# Designing a minibinder for YbeY

The target is endoribonuclease YbeY from an Alphaproteobacteria bacterium.

Target sequence: MTSAHKPSNPAISYDITVDSKAWPTQATLRKHIRRVCGHLKAKGNITFVFTSDRKIRTLNHDWRGKDKATNVLSFPDGDLGEDGRVHLGDVILAFETVKREAKELGVPFAHHLTHLLLHGSLHLLGYDHIQEKDAKAMETLEIRLLAKMGIKNPYQMPLA

Starting binder sequence: MDELEKRLFEQFARRLARYIATDEELEEELEIAIELAKKEGGYEEGLKLLKRVHKRAIRNGYEVSKKIYYS

This is the structural model for those sequences.
Amino acid sequence: MTSAHKPSNPAISYDITVDSKAWPTQATLRKHIRRVCGHLKAKGNITFVFTSDRKIRTLNHDWRGKDKATNVLSFPDGDLGEDGRVHLGDVILAFETVKREAKELGVPFAHHLTHLLLHGSLHLLGYDHIQEKDAKAMETLEIRLLAKMGIKNPYQMPLA
Amino acid sequence: MDELEKRLFEQFARRLARYIATDEELEEELEIAIELAKKEGGYEEGLKLLKRVHKRAIRNGYEVSKKIYYS
Repeated sequence: MTSAHKPSNPAISYDITVDSKAWPTQATLRKHIRRVCGHLKAKGNITFVFTSDRKIRTLNHDWRGKDKATNVLSFPDGDLGEDGRVHLGDVILAFETVKREAKELGVPFAHHLTHLLLHGSLHLLGYDHIQEKDAKAMETLEIRLLAKMGIKNPYQMPLA
Repeated sequence: MDELEKRLFEQFARRLARYIATDEELEEELEIAIELAKKEGGYEEGLKLLKRVHKRAIRNGYEVSKKIYYS
């Protein structure tokens, strides 16, 4: 027989929905998701939804009372899935806002997307940034994990 | 109500149901919210009531779902 090591199960599984043609291919999106999920120390399933400013604006208004688009929303769940994994929730991203922000920040689209995938996923794991101490802890973790992915610290961007 | 809106509504309603299972009044209001959302044109009204149940659950001390997070 081959290797003595046993195939390891990923701690985080995912599902994907792409409802806007402007996004990169599903293969590209899945590559970014796998990299982010591989650095998360948790078990469960996350649904990633790649949508538009129009759709996320509707969700933002419906749930948070803010009639505007945003880059990412996280919707926690907690239900036990048919695969025996807890569904941690949904991470929903708006293409036009993510693209505009990447241009404004002067960073590659893929880097900004990866940051927001990580950011939204950390929210599902219980991180927040309501209080300053929590925001610093979440940012510190994001900076460290992004560095492992070769992505520059997004919180120290030069003033343009 | 599209499929994403329906799924998110139902996910949140199920979360609330788990936390308020022993509160007959809140459970009744949750059921009303779910039934309102099923009616044609009733999604907005159902969601308003769902959010009100959530706020009351928090006020009553139930450890209910985390807020929606964003960057």

Every structure and binding effect described here is a computed prediction rather than a measurement.

## Helix 1 and the binder's two ends

Q: Binder D2, near the N-terminus, forms a salt bridge with target K55. True or false: D2G weakens predicted binding.

A: False; it barely shifts. G2 makes no lasting contact, so this salt bridge appears dispensable. The starting design remains the parent, the best design so far, on which each candidate is built.

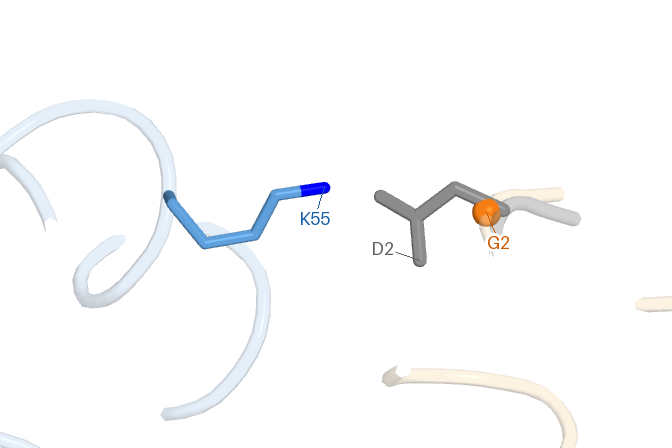
D2G near target K55, with the old side chain gray, the new one orange and target residues blue. Each close-up shows one of several predicted models, with close polar atoms joined by dashes; only those that persist from model to model count as bonds in the text.

Q: In binder helix 1, F9 grazes target W63, while R15 lies against target P76 and D77 and hydrogen-bonds to the D77 backbone. Do F9G and R15K together make a weaker predicted binder?

A: Yes, much weaker. K15 makes only a hydrogen bond to the target P76 backbone, and binder L50 leaves target W63. Lysine may cover this surface less well than arginine, and glycine may destabilize the helix.

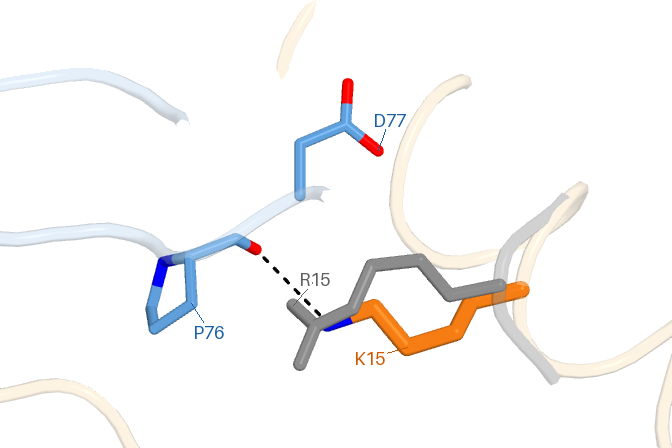
R15K beside target P76 and D77.

Q: Binder R7 forms a salt bridge with target D90. Binder Y69, in the C-terminal loop, pairs backbone to backbone with target S74 and rests on target P76, H123 and D128. In what direction, if any, would R7I with Y69Q move predicted binding?

A: Sharply downward. The candidate cannot be placed reliably on the target, so its contacts are unknown. Losing the charge, the aromatic ring or both could be responsible.

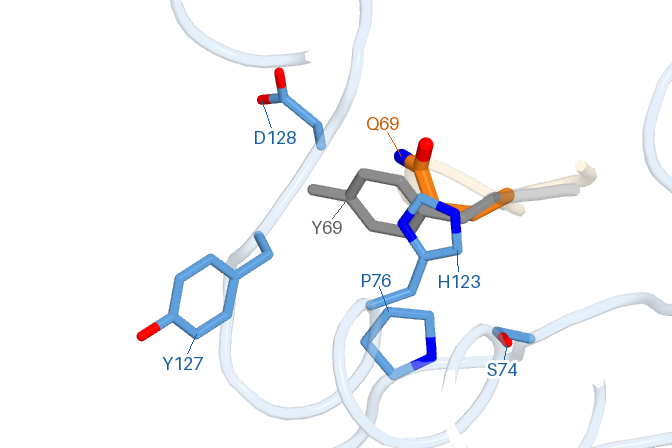
Y69Q with target S74, P76, H123, Y127 and D128.

Q: Binder F9 brushes target W63, and binder Q11 sits against target D77 and hydrogen-bonds to target D90. True or false: F9D with Q11V weakens predicted binding.

A: True, by a wide margin, and no trustworthy binding arrangement emerges. Valine cannot make glutamine's side-chain hydrogen bond, and both new residues are poor helix formers. F9 may also support the binder's own fold.

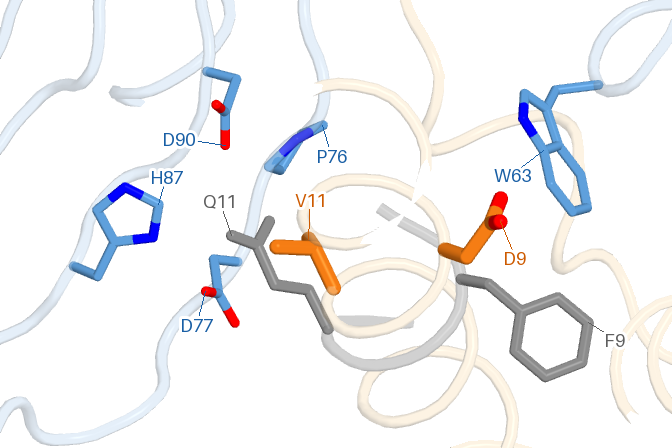
Q11V and F9D with target W63, P76, D77, H87 and D90.

Q: Binder R14, in helix 1, forms a salt bridge with target D79. Does R14Q make a weaker predicted binder?

A: No, binding is about the same, and the parent stays. Q14 only skims target D79, while contacts shift around binder I68 and Y69. Binder R18 also pairs with D79, which may make R14 redundant.

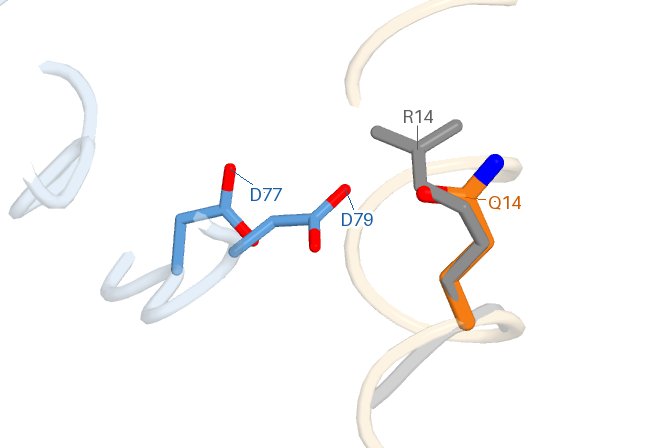
R14Q near target D77 and D79.

Q: Binder D2 pairs with target K55, and binder L4, early in helix 1, nestles against target V49, K55 and I92. Which way, if any, would D2N with L4N move predicted binding?

A: Steeply downward. N2 has no stable partner, N4 hardly reaches target D19 and V49, and binder E5 loses its salt bridge to target K55. Since D2G is tolerated, the likelier cause is polar asparagine replacing leucine on a hydrophobic patch.

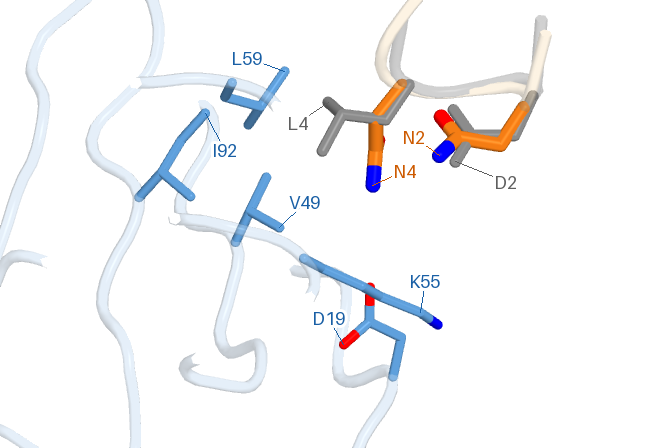
L4N and D2N with target D19, V49, K55, L59 and I92.

## Around target W63 and R64

Q: Binder K67, in the C-terminal loop, makes only glancing contact with target P76 and I130. True or false: K67A weakens predicted binding.

A: False, it strengthens it, and this candidate becomes the parent. A67 tucks against target W63, and binder K66 gains a salt bridge with target D128. Binder L50 leaves W63, and binder Y70 gives up its hydrogen bonds to target R64 and K66. The small side chain probably lets the loop settle more favorably.

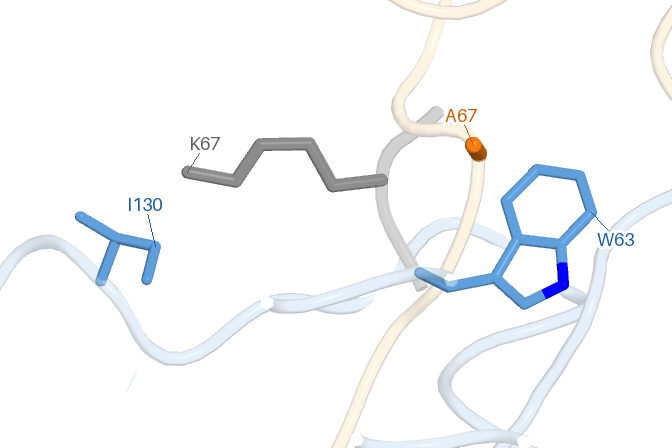
K67A with target W63 and I130.

Q: Binder E5, in helix 1, pairs with target K55 but sits near the like-charged target D62. Binder Y70 lies on target R64, and its backbone hydrogen-bonds to target H123 and H129. Do E5N and Y70E make a weaker predicted binder?

A: Yes, weaker. N5 hydrogen-bonds to target K55, and E70 adds a salt bridge to target R64 but loses the H129 bond. Binder Y43 also loses its hydrogen bond to target D62. The new charge pair seemingly cannot repay these combined losses.

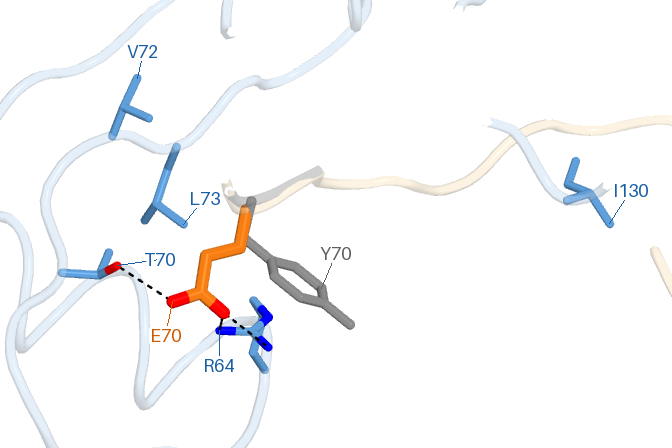
Y70E with target R64, T70, V72, L73 and I130.

Q: In binder helix 1, L8 fits against target L59, F75 and D90, and R14 forms a salt bridge with target D79. In what direction, if any, would L8A with R14K move predicted binding?

A: Downward. K14 keeps the salt bridge, while A8 touches target W63 and F75 but no longer L59 or D90. Binder D2 and E5 lose target K55, and binder Q11 loses its bond to target D90. With position 14 already tolerating glutamine, the smaller residue at 8 is the main suspect.

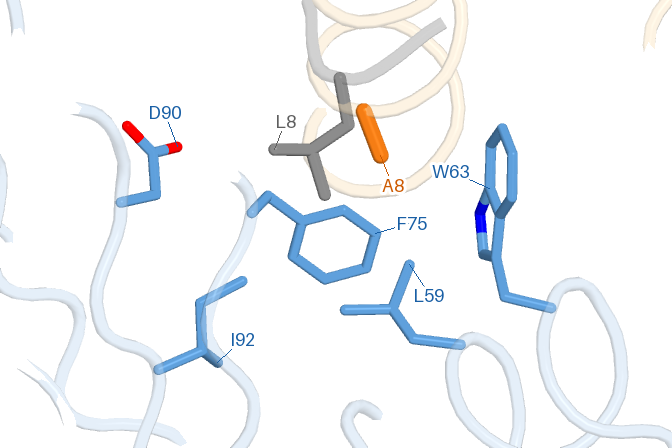
L8A among target L59, W63, F75, D90 and I92.

Q: Binder K51, in helix 3, hydrogen-bonds to the backbone of target D62. True or false: K51Y weakens predicted binding.

A: True, it becomes weaker. Y51 rests on target W63 and bonds to that residue's backbone instead, and binder Y43 also switches from target D62 to W63. The contacts alone do not explain the drop, though lysine may better suit the carbonyls at the end of this target helix.

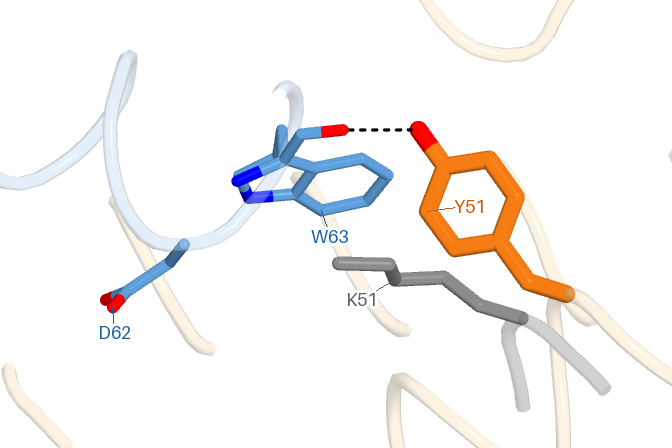
K51Y beside target D62 and W63.

Q: Binder F12, in helix 1, and A67, in the loop, both lean on target W63. Do F12H and A67R make a weaker predicted binder?

A: Yes, weaker. H12 stays on target W63, but R67 leaves it and just grazes target P76. The binder K66 salt bridge and both binder Y70 backbone bonds disappear. R67 resembles the original lysine, suggesting that a long, positive side chain suits this spot poorly, though the more polar H12 may contribute.

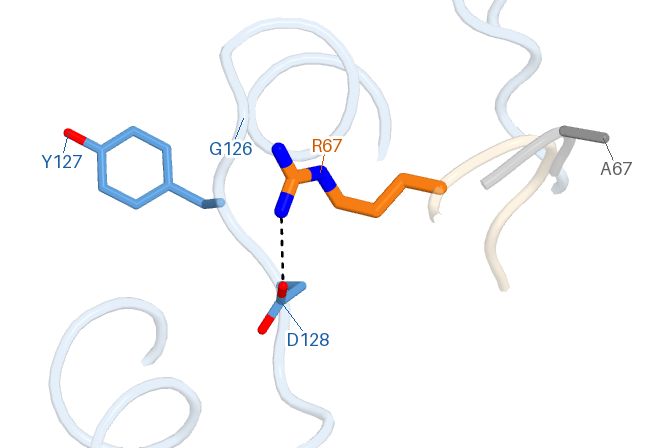
A67R with target G126, Y127 and D128, the old binder overlaid on the new pose.

## The flanks of target D62 and P76

Q: Neither binder E44, in helix 3, nor binder S65, in the loop, touches the target consistently. Which way, if any, would E44L with S65R move predicted binding?

A: Upward, and this candidate becomes the parent. L44 lies against target D62, while R65 covers target P76 and hydrogen-bonds to the backbones of target H123 and L124. Binder R15 and K51 add contacts with target P76 and W63, respectively, although binder Y43 loses its D62 bond. Removing a negative charge near D62 and offering arginine to backbone carbonyls could both help; their shares cannot be separated.

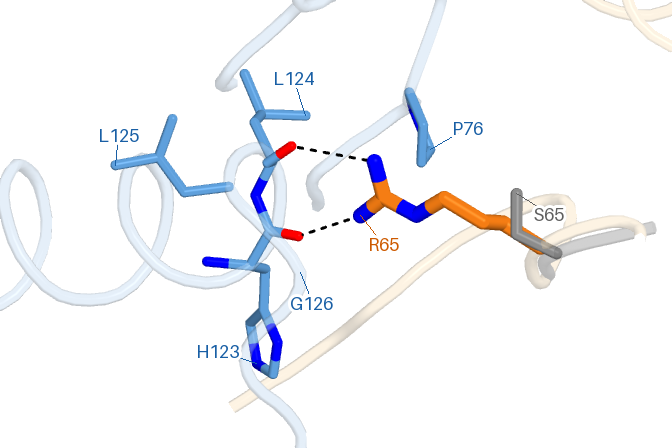
S65R with target P76, H123, L124, L125 and G126.

Q: Binder L8 still sits against target L59, F75 and D90. True or false: L8A on its own weakens this parent's predicted binding.

A: True, and greatly. A8 again touches only target W63 and F75. The binder loses its E5 salt bridge to target K55, its Q11 bond to target D90 and its R15 bond to target P76. This isolates the mutation: leucine probably fills a hydrophobic hollow and holds helix 1 in position for its polar contacts.

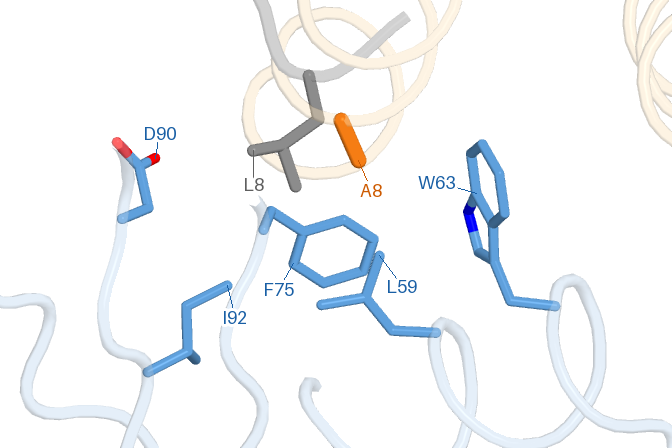
L8A with target L59, W63, F75, D90 and I92.

Q: Binder K51 now bonds to the backbones of target D62 and W63 and leans on W63. Binder Y69 pairs with target S74 and rests on target P76, H123 and D128. Do K51M and Y69H make a weaker predicted binder?

A: Yes, weaker. M51 stays against target W63 but makes neither hydrogen bond. H69 keeps the backbone pairing and most of the packing but misses target D128. Either the missing amine or the smaller ring could account for the decline.

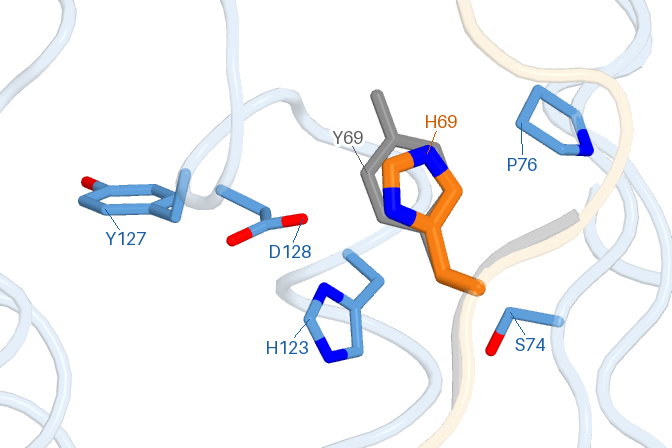
Y69H with target S74, P76, H123, Y127 and D128.

## The C-terminal loop and target residues 123–130

Q: Binder K66 forms a salt bridge with target D128. In what direction, if any, would K66Q move predicted binding?

A: Neither; it stays about level, and the parent is kept. Q66 merely brushes target P76. The salt bridge apparently adds little, perhaps because water competes for both charges.

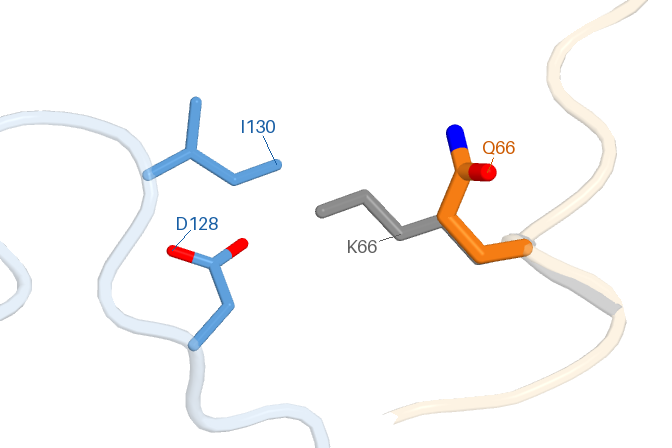
K66Q near target D128 and I130.

Q: Binder Y43, in helix 3, now only skims target D62 and W63, while binder K66 pairs with target D128. True or false: Y43W with K66P weakens predicted binding.

A: False; it hardly moves, so the parent stands. W43 hydrogen-bonds to target D62, P66 grazes target P76, and binder E5 trades target K55 for L59, D62 and W63. Gains and losses may cancel, and the position 66 salt bridge again looks optional.

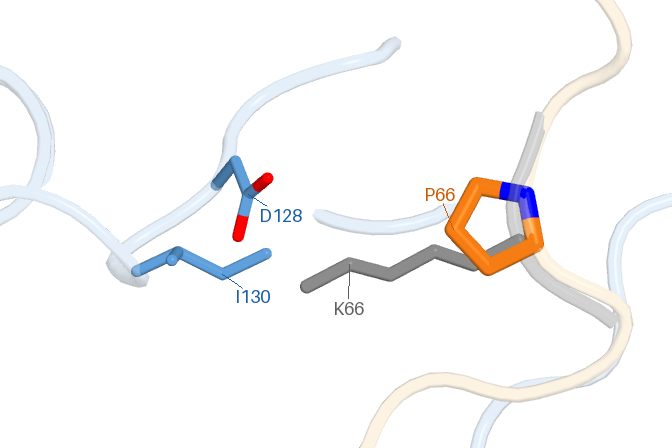
K66P near target D128 and I130.

Q: Binder R15 lies against target P76 and D77 and bonds to the P76 backbone. Binder R65 covers target P76 and bonds to the H123 and L124 backbones. Do R15N and R65A make a weaker predicted binder?

A: Yes, weaker. N15 scarcely reaches target D77, A65 scarcely reaches target P76, and binder R18 loses its salt bridge to target D79. Both replacements are probably too short to reach the backbone carbonyls, though neither is tested alone.

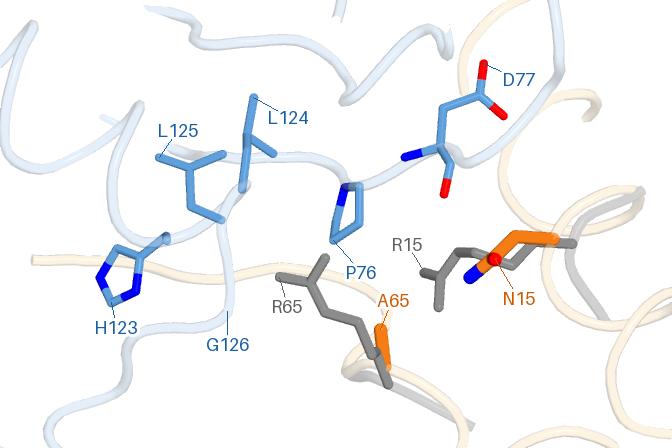
R65A and R15N with target P76, D77, H123, L124, L125 and G126.

## The whole interface

The best design carries E44L, S65R and K67A. It is predicted to bind far better than the starting design, and its interface is modelled with confidence.

Final binder sequence: MDELEKRLFEQFARRLARYIATDEELEEELEIAIELAKKEGGYLEGLKLLKRVHKRAIRNGYEVRKAIYYS

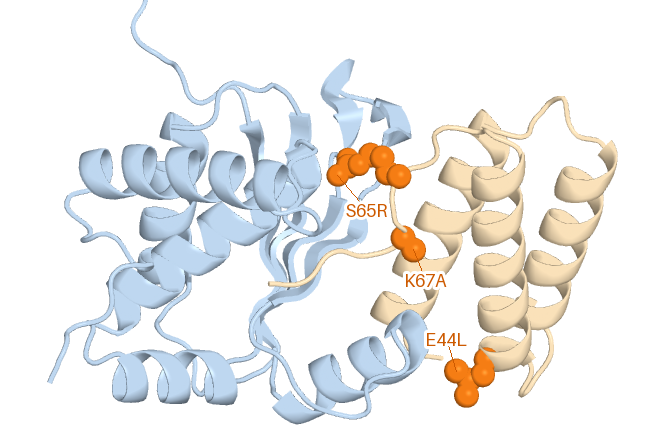
The final complex, with the target pale blue, the binder pale orange and the side chains that differ from the start as orange spheres.

The predictions favor hydrophobic anchors on helix 1. The clearest is binder L8, against target L59 and F75; L4, against target V49 and I92, probably matters too. Around target W63, they favor a small residue at binder position 67, with F12 and L47 also packing there.

They also favor long, positive side chains that reach target backbone carbonyls: binder K51 at D62 and W63, R15 at P76, and R65 at H123 and L124. Binder L44 beside target D62, aromatic Y69 and Y70 in the loop, and R7 and Q11 facing target D90 complete the preferred pattern. Apart from K51, these residues are only changed in pairs, so their individual roles are less certain.

The salt bridges from binder positions 2, 14 and 66 are each expected to be dispensable. The predictions argue against shrinking L8, putting tyrosine at 51 or a long positive residue at 67 and, more tentatively, making position 4 polar or placing glycine or aspartate at 9.